Q: The target is a YciI family protein from Nevskia, possibly just one domain of it, and the binder is an 88-residue minibinder.

Target: MKHFLVESTYLVPLATLETVRGAHRVYLQAGIDQGMVLCAGPQASGVGGVILVRGDSQETIEAFFASDPYVREGFARYRYVEFKPVLHAPLLADWTGAA

Starting design: MELSEEELDKLIKEILSLSKNPVVETAVMAIIAGAAIGWDVDKVYKSFKNFLKEEAVKNPKEIEEIVELLKKMSLEEKKELLKRLQSQ

Modelled complex:
Amino acid sequence: MKHFLVESTYLVPLATLETVRGAHRVYLQAGIDQGMVLCAGPQASGVGGVILVRGDSQETIEAFFASDPYVREGFARYRYVEFKPVLHAPLLADWTGAA
Amino acid sequence: MELSEEELDKLIKEILSLSKNPVVETAVMAIIAGAAIGWDVDKVYKSFKNFLKEEAVKNPKEIEEIVELLKKMSLEEKKELLKRLQSQ
């Protein structure tokens, strides 16, 4: 099990992004319900978003997110940073646990 | 199960004709993408079941048929289906 910070950068105005934001959140909900996505949200700056994810590999994560409406429409570029969650709150023990 | 080229093309056309609602299309794509990475298709579908009914899907029974077909497909068939849908 590998863990990633996914940073998105919006490539279009927020009004254009909003045309698919509902669909994007539905797509992320699938990831949440399956235990892949811990949480997600827009950056305070408004330039993109952040998604905390886990999976077997970066290739697996990228294969899933290729159909995210933000990526599929070319409205955002995703950047993947693998990390090891060596420190975590007890509440997150299951999500951050080694496979 | 091994799908012929013709059967796969027919399935792709059926999936693409399900709805013009971007959110419904996205839920279906999430099910297929999840299947292609080895997720439990029934569990993914369950997350969207009530939502798909509420969004007035043209034929909700067709989505259930796609879910049942995905469950019979090999992982490689699911990956090929996803690849073709992403290239549409």

How does this design sit?

A: Every structure and binding effect here is computed, not measured. The binder's second helix runs across the target's A23, V26, Y27, T60, F64 and P69. Its third helix lies against target V26, A30, D33 and Q34, and W39 reaches in from the loop between them. Binder E25 forms a salt bridge with target R72, and binder Q86 hydrogen-bonds to target S67. Each step edits the best design so far, called the template.

Q: Binder K43, in the third helix, rests against target Q34. Assume K43H is introduced. Is binding predicted to drop?

A: No, it's predicted to stay about level, and the template is kept. Histidine holds the contact and adds a hydrogen bond to Q34, apparently worth little here.

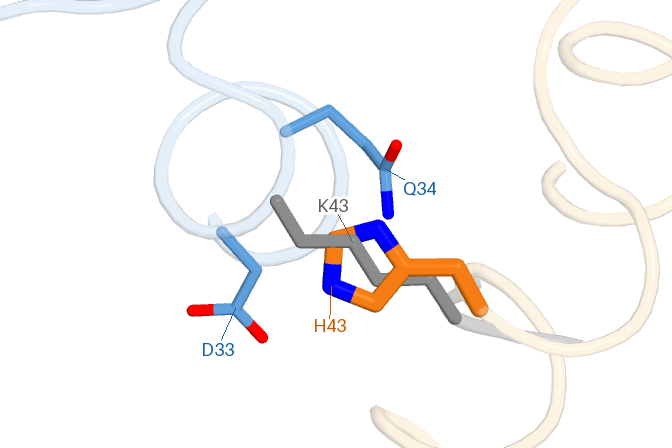
K43H near target D33 and Q34, with the old side chain gray, the new one orange and target residues blue. These views use one predicted model apiece and draw its polar contacts as dashes; the text goes by what most predictions agree on, which may be fewer bonds.

Q: Binder E25 pairs with target R72, while F51 has no lasting contact. With E25P and F51Y, would binding get stronger?

A: No, it's predicted to weaken. The tyrosine meets target G22, A23 and V26 and hydrogen-bonds to the A23 backbone, but the salt bridge goes. That loss, or proline straining the helix, may outweigh the gain.

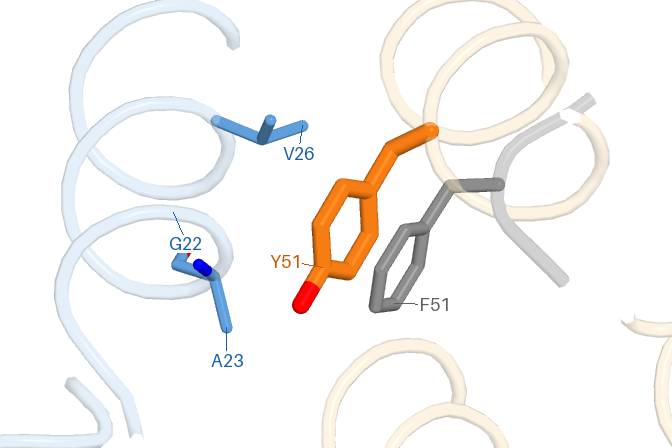
F51Y by target G22, A23 and V26, with the old binder overlaid on the new pose.

Q: Binder G34, in the second helix, grazes target F64, and L52 stays clear of the target. What verdict would you give G34L with L52D?

A: Very unfavourable; predicted binding falls sharply, and no reliable pose emerges. Leucine may not fit in glycine's space, or aspartate may unsettle the binder's fold.

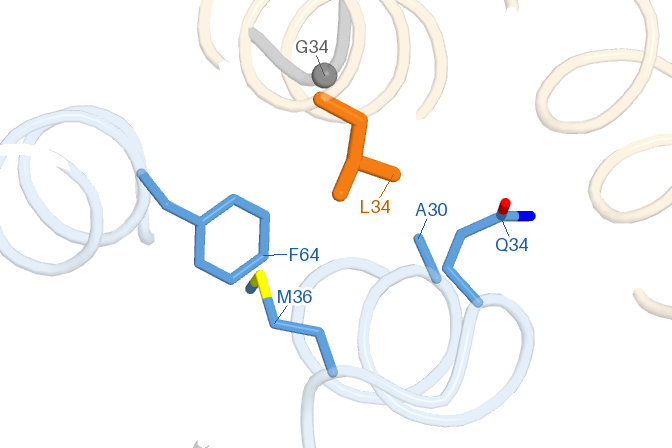
G34L with target A30, Q34, M36 and F64.

Q: Binder S47 hydrogen-bonds to target D33, and L82 brushes target A63 and S67. How do S47E and L82M alter recognition?

A: Predicted recognition worsens, and the binder's placement becomes uncertain. Glutamate would put a negative charge beside D33, a plausible cause, though the methionine could contribute.

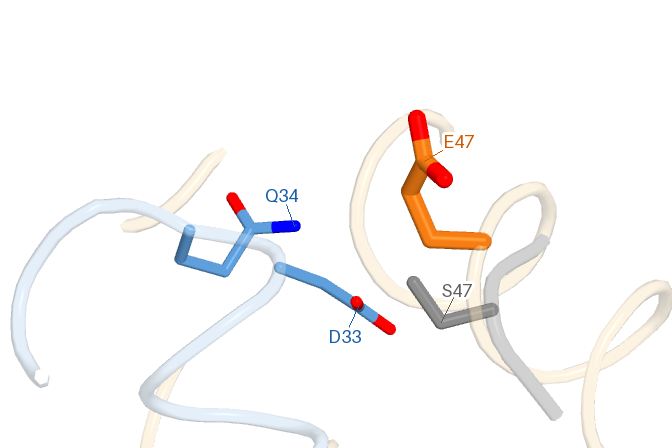
S47E beside target D33 and Q34.

Q: Binder W39 lies against target A30, Q34, M36 and F64, and S47 bonds to D33. Would W39Q with S47N help or hurt?

A: Hurt badly, the prediction says, leaving no trustworthy pose. Glutamine probably cannot replace a broad ring on this largely nonpolar patch, but the asparagine's share is unknown.

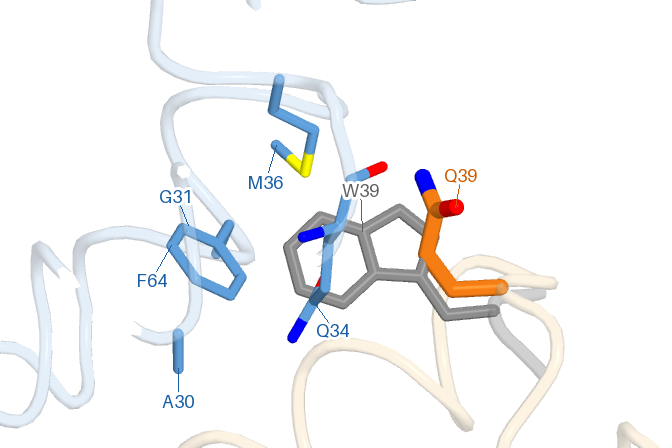
W39Q facing target A30, Q34, M36 and F64.

Q: Binder V23, in the second helix, touches target A23 and V26. Characterise the outcome of V23M.

A: Improved predicted binding, so V23M enters the template. Methionine keeps both contacts and reaches target G22, while binder T26 picks up target V26. A longer, flexible nonpolar chain seems to cover these small residues better.

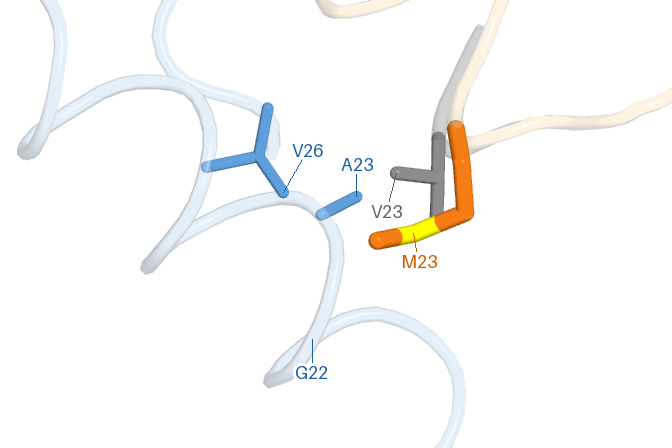
V23M against target G22, A23 and V26.

Q: Binder T26 touches target A23, V26, Y27 and P69, and W39 covers the patch around M36 and F64. Assume T26E and W39Y are introduced. Is binding predicted to drop?

A: Yes, steeply, and the model finds no dependable pose. A charge among nonpolar neighbours and a smaller ring could each be costly.

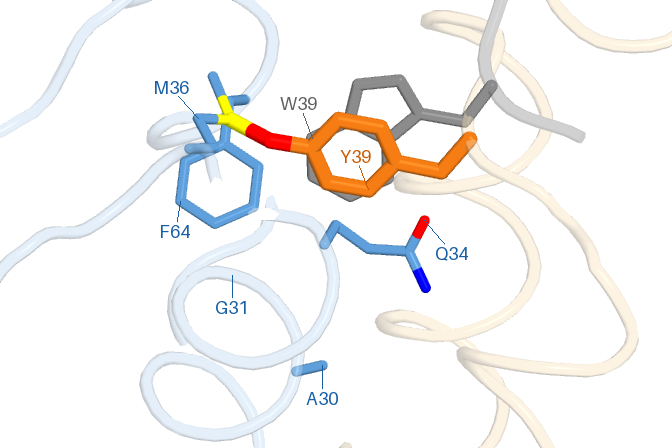
W39Y near target A30, Q34, M36 and F64.

Q: Neither binder V28, in the second helix, nor A56, in a loop, has a regular target contact. With V28I and A56G, would binding get stronger?

A: Yes, it's predicted to get stronger, and both join the template. Neither new residue engages the target, so the contacts don't explain the gain.

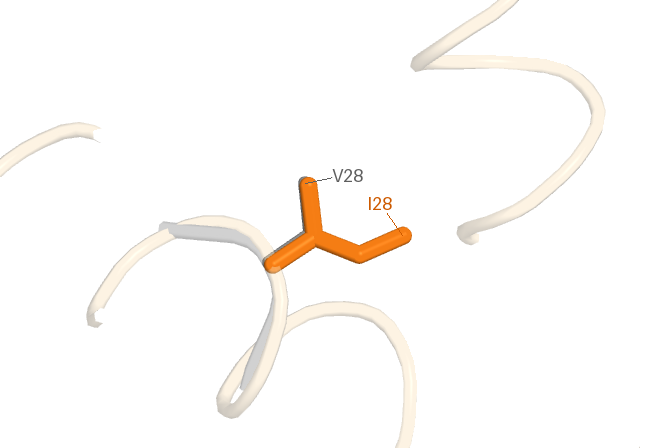
V28I, with no target residue close enough to draw.

Q: Binder T26 sits among target A23, V26, Y27 and P69, and S47 leans on D33. What verdict would you give T26L with S47N?

A: Very unfavourable; predicted binding goes far down. Leucine keeps only P69 and adds target V20, while asparagine touches target A30 and bonds to D33. Contacts shift elsewhere too, with binder A33 losing target F64 and I37 losing T60, which suggests the binder is pushed out of its seat.

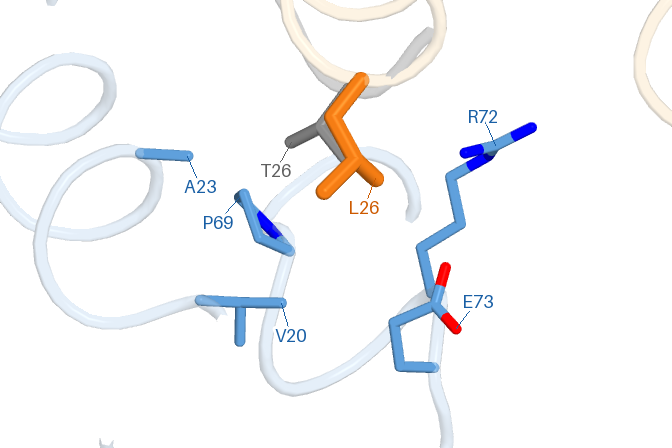
T26L near target V20, A23 and P69, with the old binder overlaid on the new pose.

Q: Binder W39 spans target A30, Q34, M36 and F64. How does W39F alone alter recognition?

A: Predicted recognition worsens greatly. Phenylalanine keeps three of those partners and trades target A30 for G31. Despite new contacts with target Q34, binder A33 loses F64, F48 loses A30 and Q86 loses its bond to S67. Tryptophan's size probably helps position the whole binder.

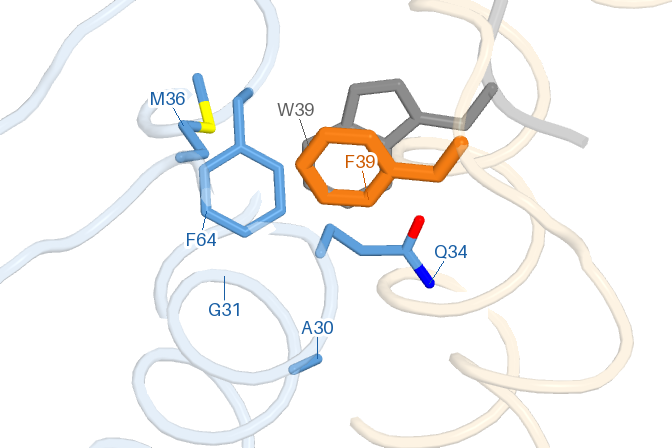
W39F with target A30, G31, Q34, M36 and F64.

Q: Binder I37, in the second helix, meets target T60 and F64. Would I37H help or hurt?

A: It's predicted to hurt a great deal. Histidine retains both and adds target M36, but binder A33 leaves F64 and V44 leaves Q34. A flat, polar ring likely suits this spot less than a branched hydrocarbon.

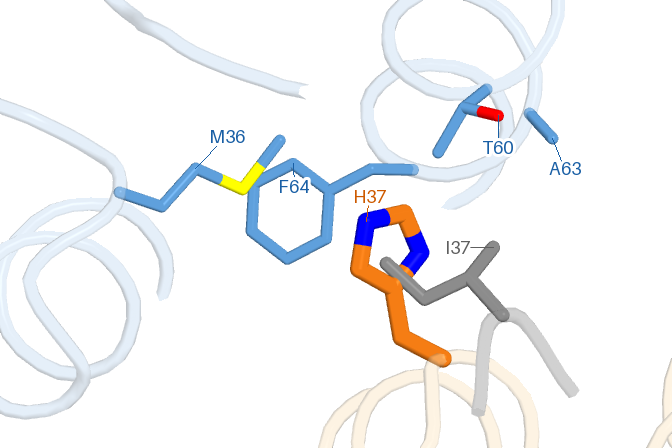
I37H among target M36, T60 and F64.

Q: Binder M23 touches target G22 and A23, and G34 skims F64. Characterise the outcome of M23V with G34F.

A: Severely impaired predicted binding, with no settled pose. This undoes an earlier gain and puts a large ring where there was no side chain, so both may contribute.

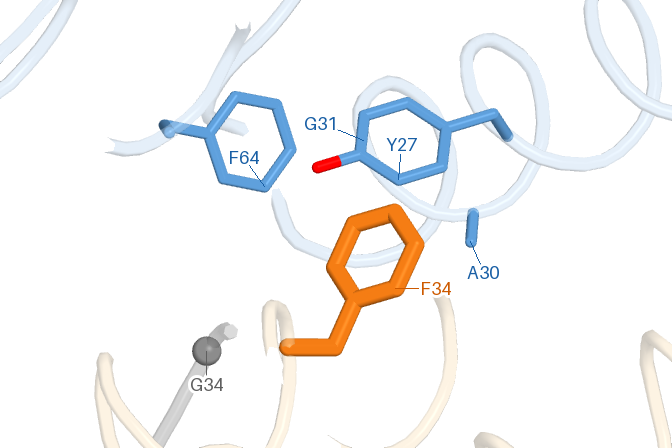
G34F near target Y27, A30, G31 and F64.

Q: Binder F48, in the third helix, rests on target V26 and A30. Assume F48R is introduced. Is binding predicted to drop?

A: Yes, it's predicted to drop. Arginine keeps A30, bonds to the V26 backbone and forms a salt bridge with target D33, while binder T26 loses target A23. The polar links apparently don't repay the loss of the ring.

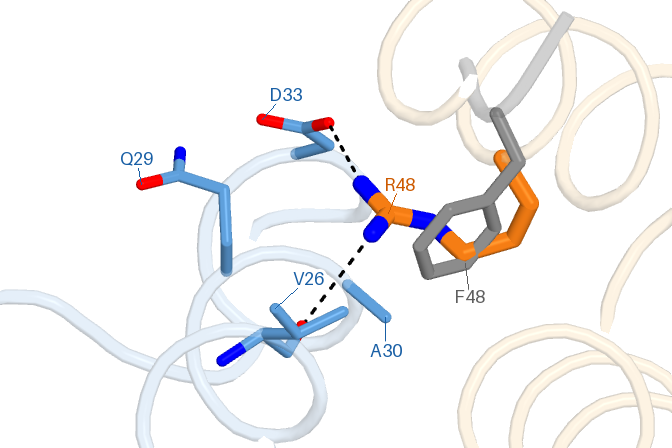
F48R with target V26, A30 and D33.

Q: Binder G34 only just reaches target F64. With G34F alone, would binding get stronger?

A: No, it's predicted to weaken greatly. The ring contacts target A30, Q34, M36 and F64, but binder I37 and W39 both lose F64. It seems to crowd out its neighbours, so glycine's value may be the room it leaves.

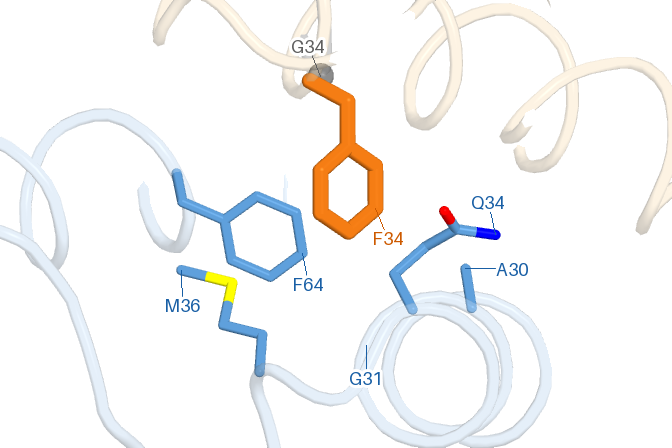
G34F against target A30, Q34, M36 and F64.

Q: Binder T26 still lies by target Y27, and W39 by M36 and F64. What verdict would you give T26E with W39Y on the current template?

A: Very unfavourable again; predicted binding plunges and the pose is unresolved. Carrying V28I and A56G doesn't rescue the pair.

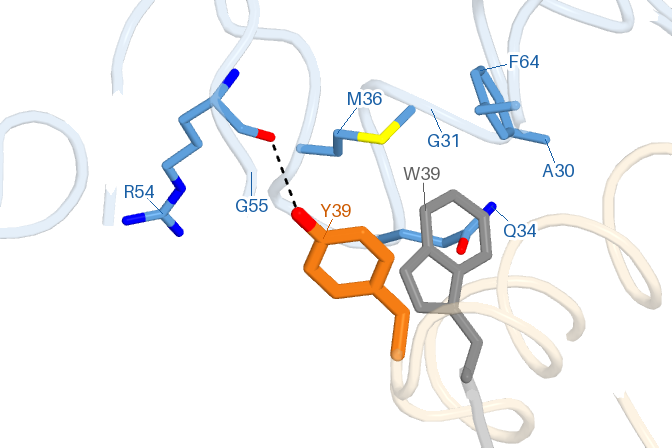
W39Y by target A30, Q34, M36 and F64.

Q: Binder W39 and F48 share target A30, with W39 also on F64 and F48 on V26. How do W39T and F48M alter recognition?

A: Predicted recognition gets much worse, with no credible docking. Removing both rings probably strips away too much nonpolar surface.

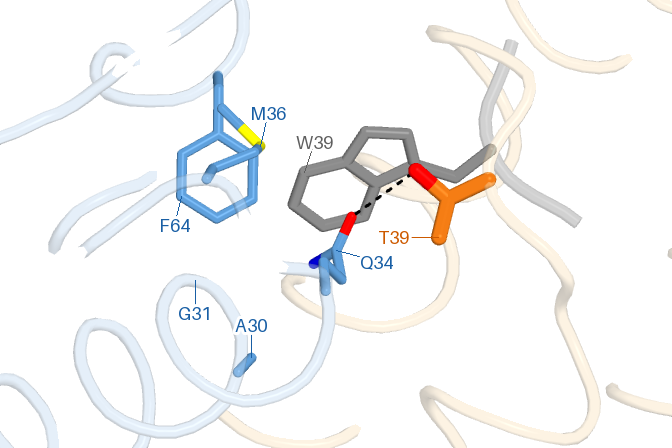
W39T facing target A30, Q34, M36 and F64.

Q: The binder's own A30 sits against target Y27, and F48 against target V26 and A30. Would A30Y with F48L help or hurt?

A: Hurt heavily, by prediction, and the binder finds no clear placement. Tyrosine may be too bulky for alanine's space, and leucine may cover less than the ring; their effects can't be separated.

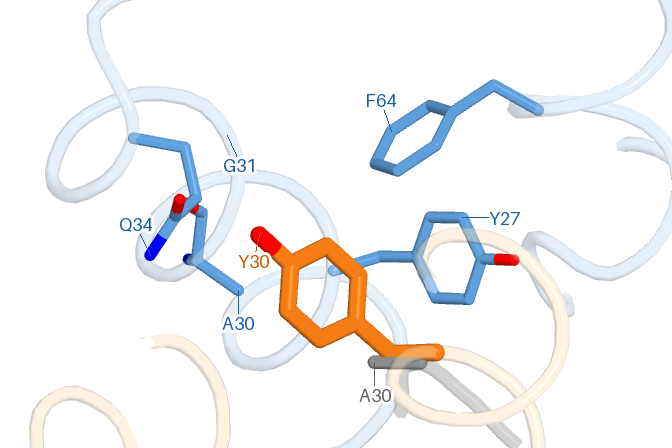
A30Y near target Y27, A30 and F64.

Q: Binder A33, in the second helix, touches target F64, and F48 touches V26 and A30. Characterise the outcome of A33T with F48Y.

A: Improved predicted binding, and both enter the template. Threonine keeps F64 and hydrogen-bonds to target S67. Tyrosine keeps its predecessor's contacts, adds target Q29 and bonds to the backbone at V26, Y27 and A30, though binder V44 loses Q34. Each adds a hydroxyl while preserving packing, so either or both may be responsible.

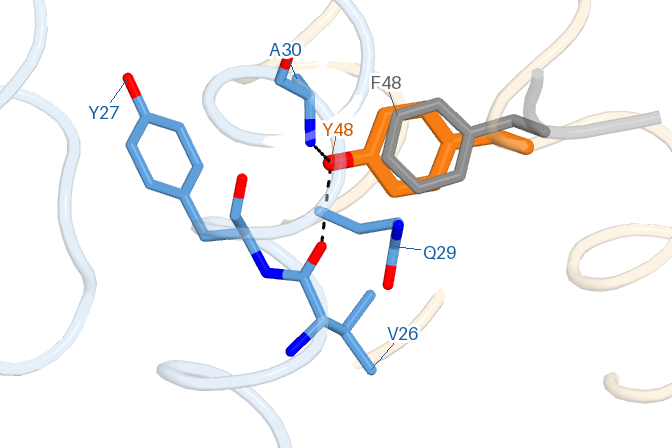
F48Y with target V26, Y27, Q29 and A30.

Q: Binder T26 now touches target A23, V26 and Y27. Assume T26Y is introduced. Is binding predicted to drop?

A: Yes, a drop is predicted. Tyrosine keeps A23, reaches target P69 and bonds to E73, but gives up V26 and Y27. Binder Y48 gains contact with Y27, while M23 loses G22 and S47 its packing on D33. Threonine's compactness probably fits better.

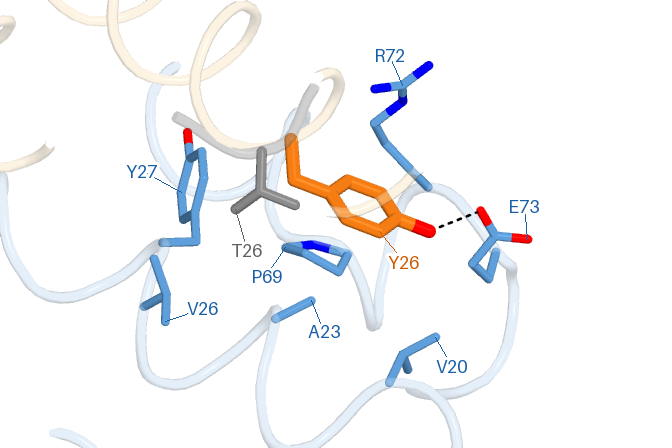
T26Y among target A23, Y27, P69 and E73.

Q: Which design comes out best?

A: The template carrying V23M, V28I, A56G, A33T and F48Y. Its predicted binding is far better than the start's, and its interface is modelled with confidence.

Final design: MELSEEELDKLIKEILSLSKNPMVETAIMAIITGAAIGWDVDKVYKSYKNFLKEEGVKNPKEIEEIVELLKKMSLEEKKELLKRLQSQ

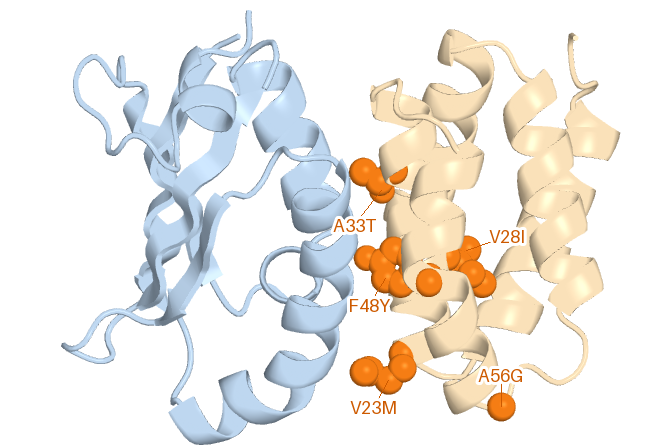
The final complex, with the target pale blue, the binder pale orange and side chains that differ from the start as orange spheres.

Q: What does this target want from a binder?

A: The predictions favor a close nonpolar fit, edged with polar links. Binder W39 and I37 cover the target's M36, T60 and F64 region, with G34 leaving them room. Along the target's helix from G22 to A30, they favor methionine at binder position 23, compact threonine at 26 and an aromatic ring at 48. Y48 and T33, tested only together, add bonds to the target's backbone and S67. The best design also keeps binder A30 against Y27, E25 paired with R72 and S47 bonded to D33, though these were only changed alongside other edits.

The predictions argue against shrinking W39, enlarging binder positions 26 or 34, or placing histidine at 37 or arginine at 48. Less certainly, they discourage bulk at binder position 30 and a negative charge beside target D33. New contacts tend not to pay when they displace existing ones.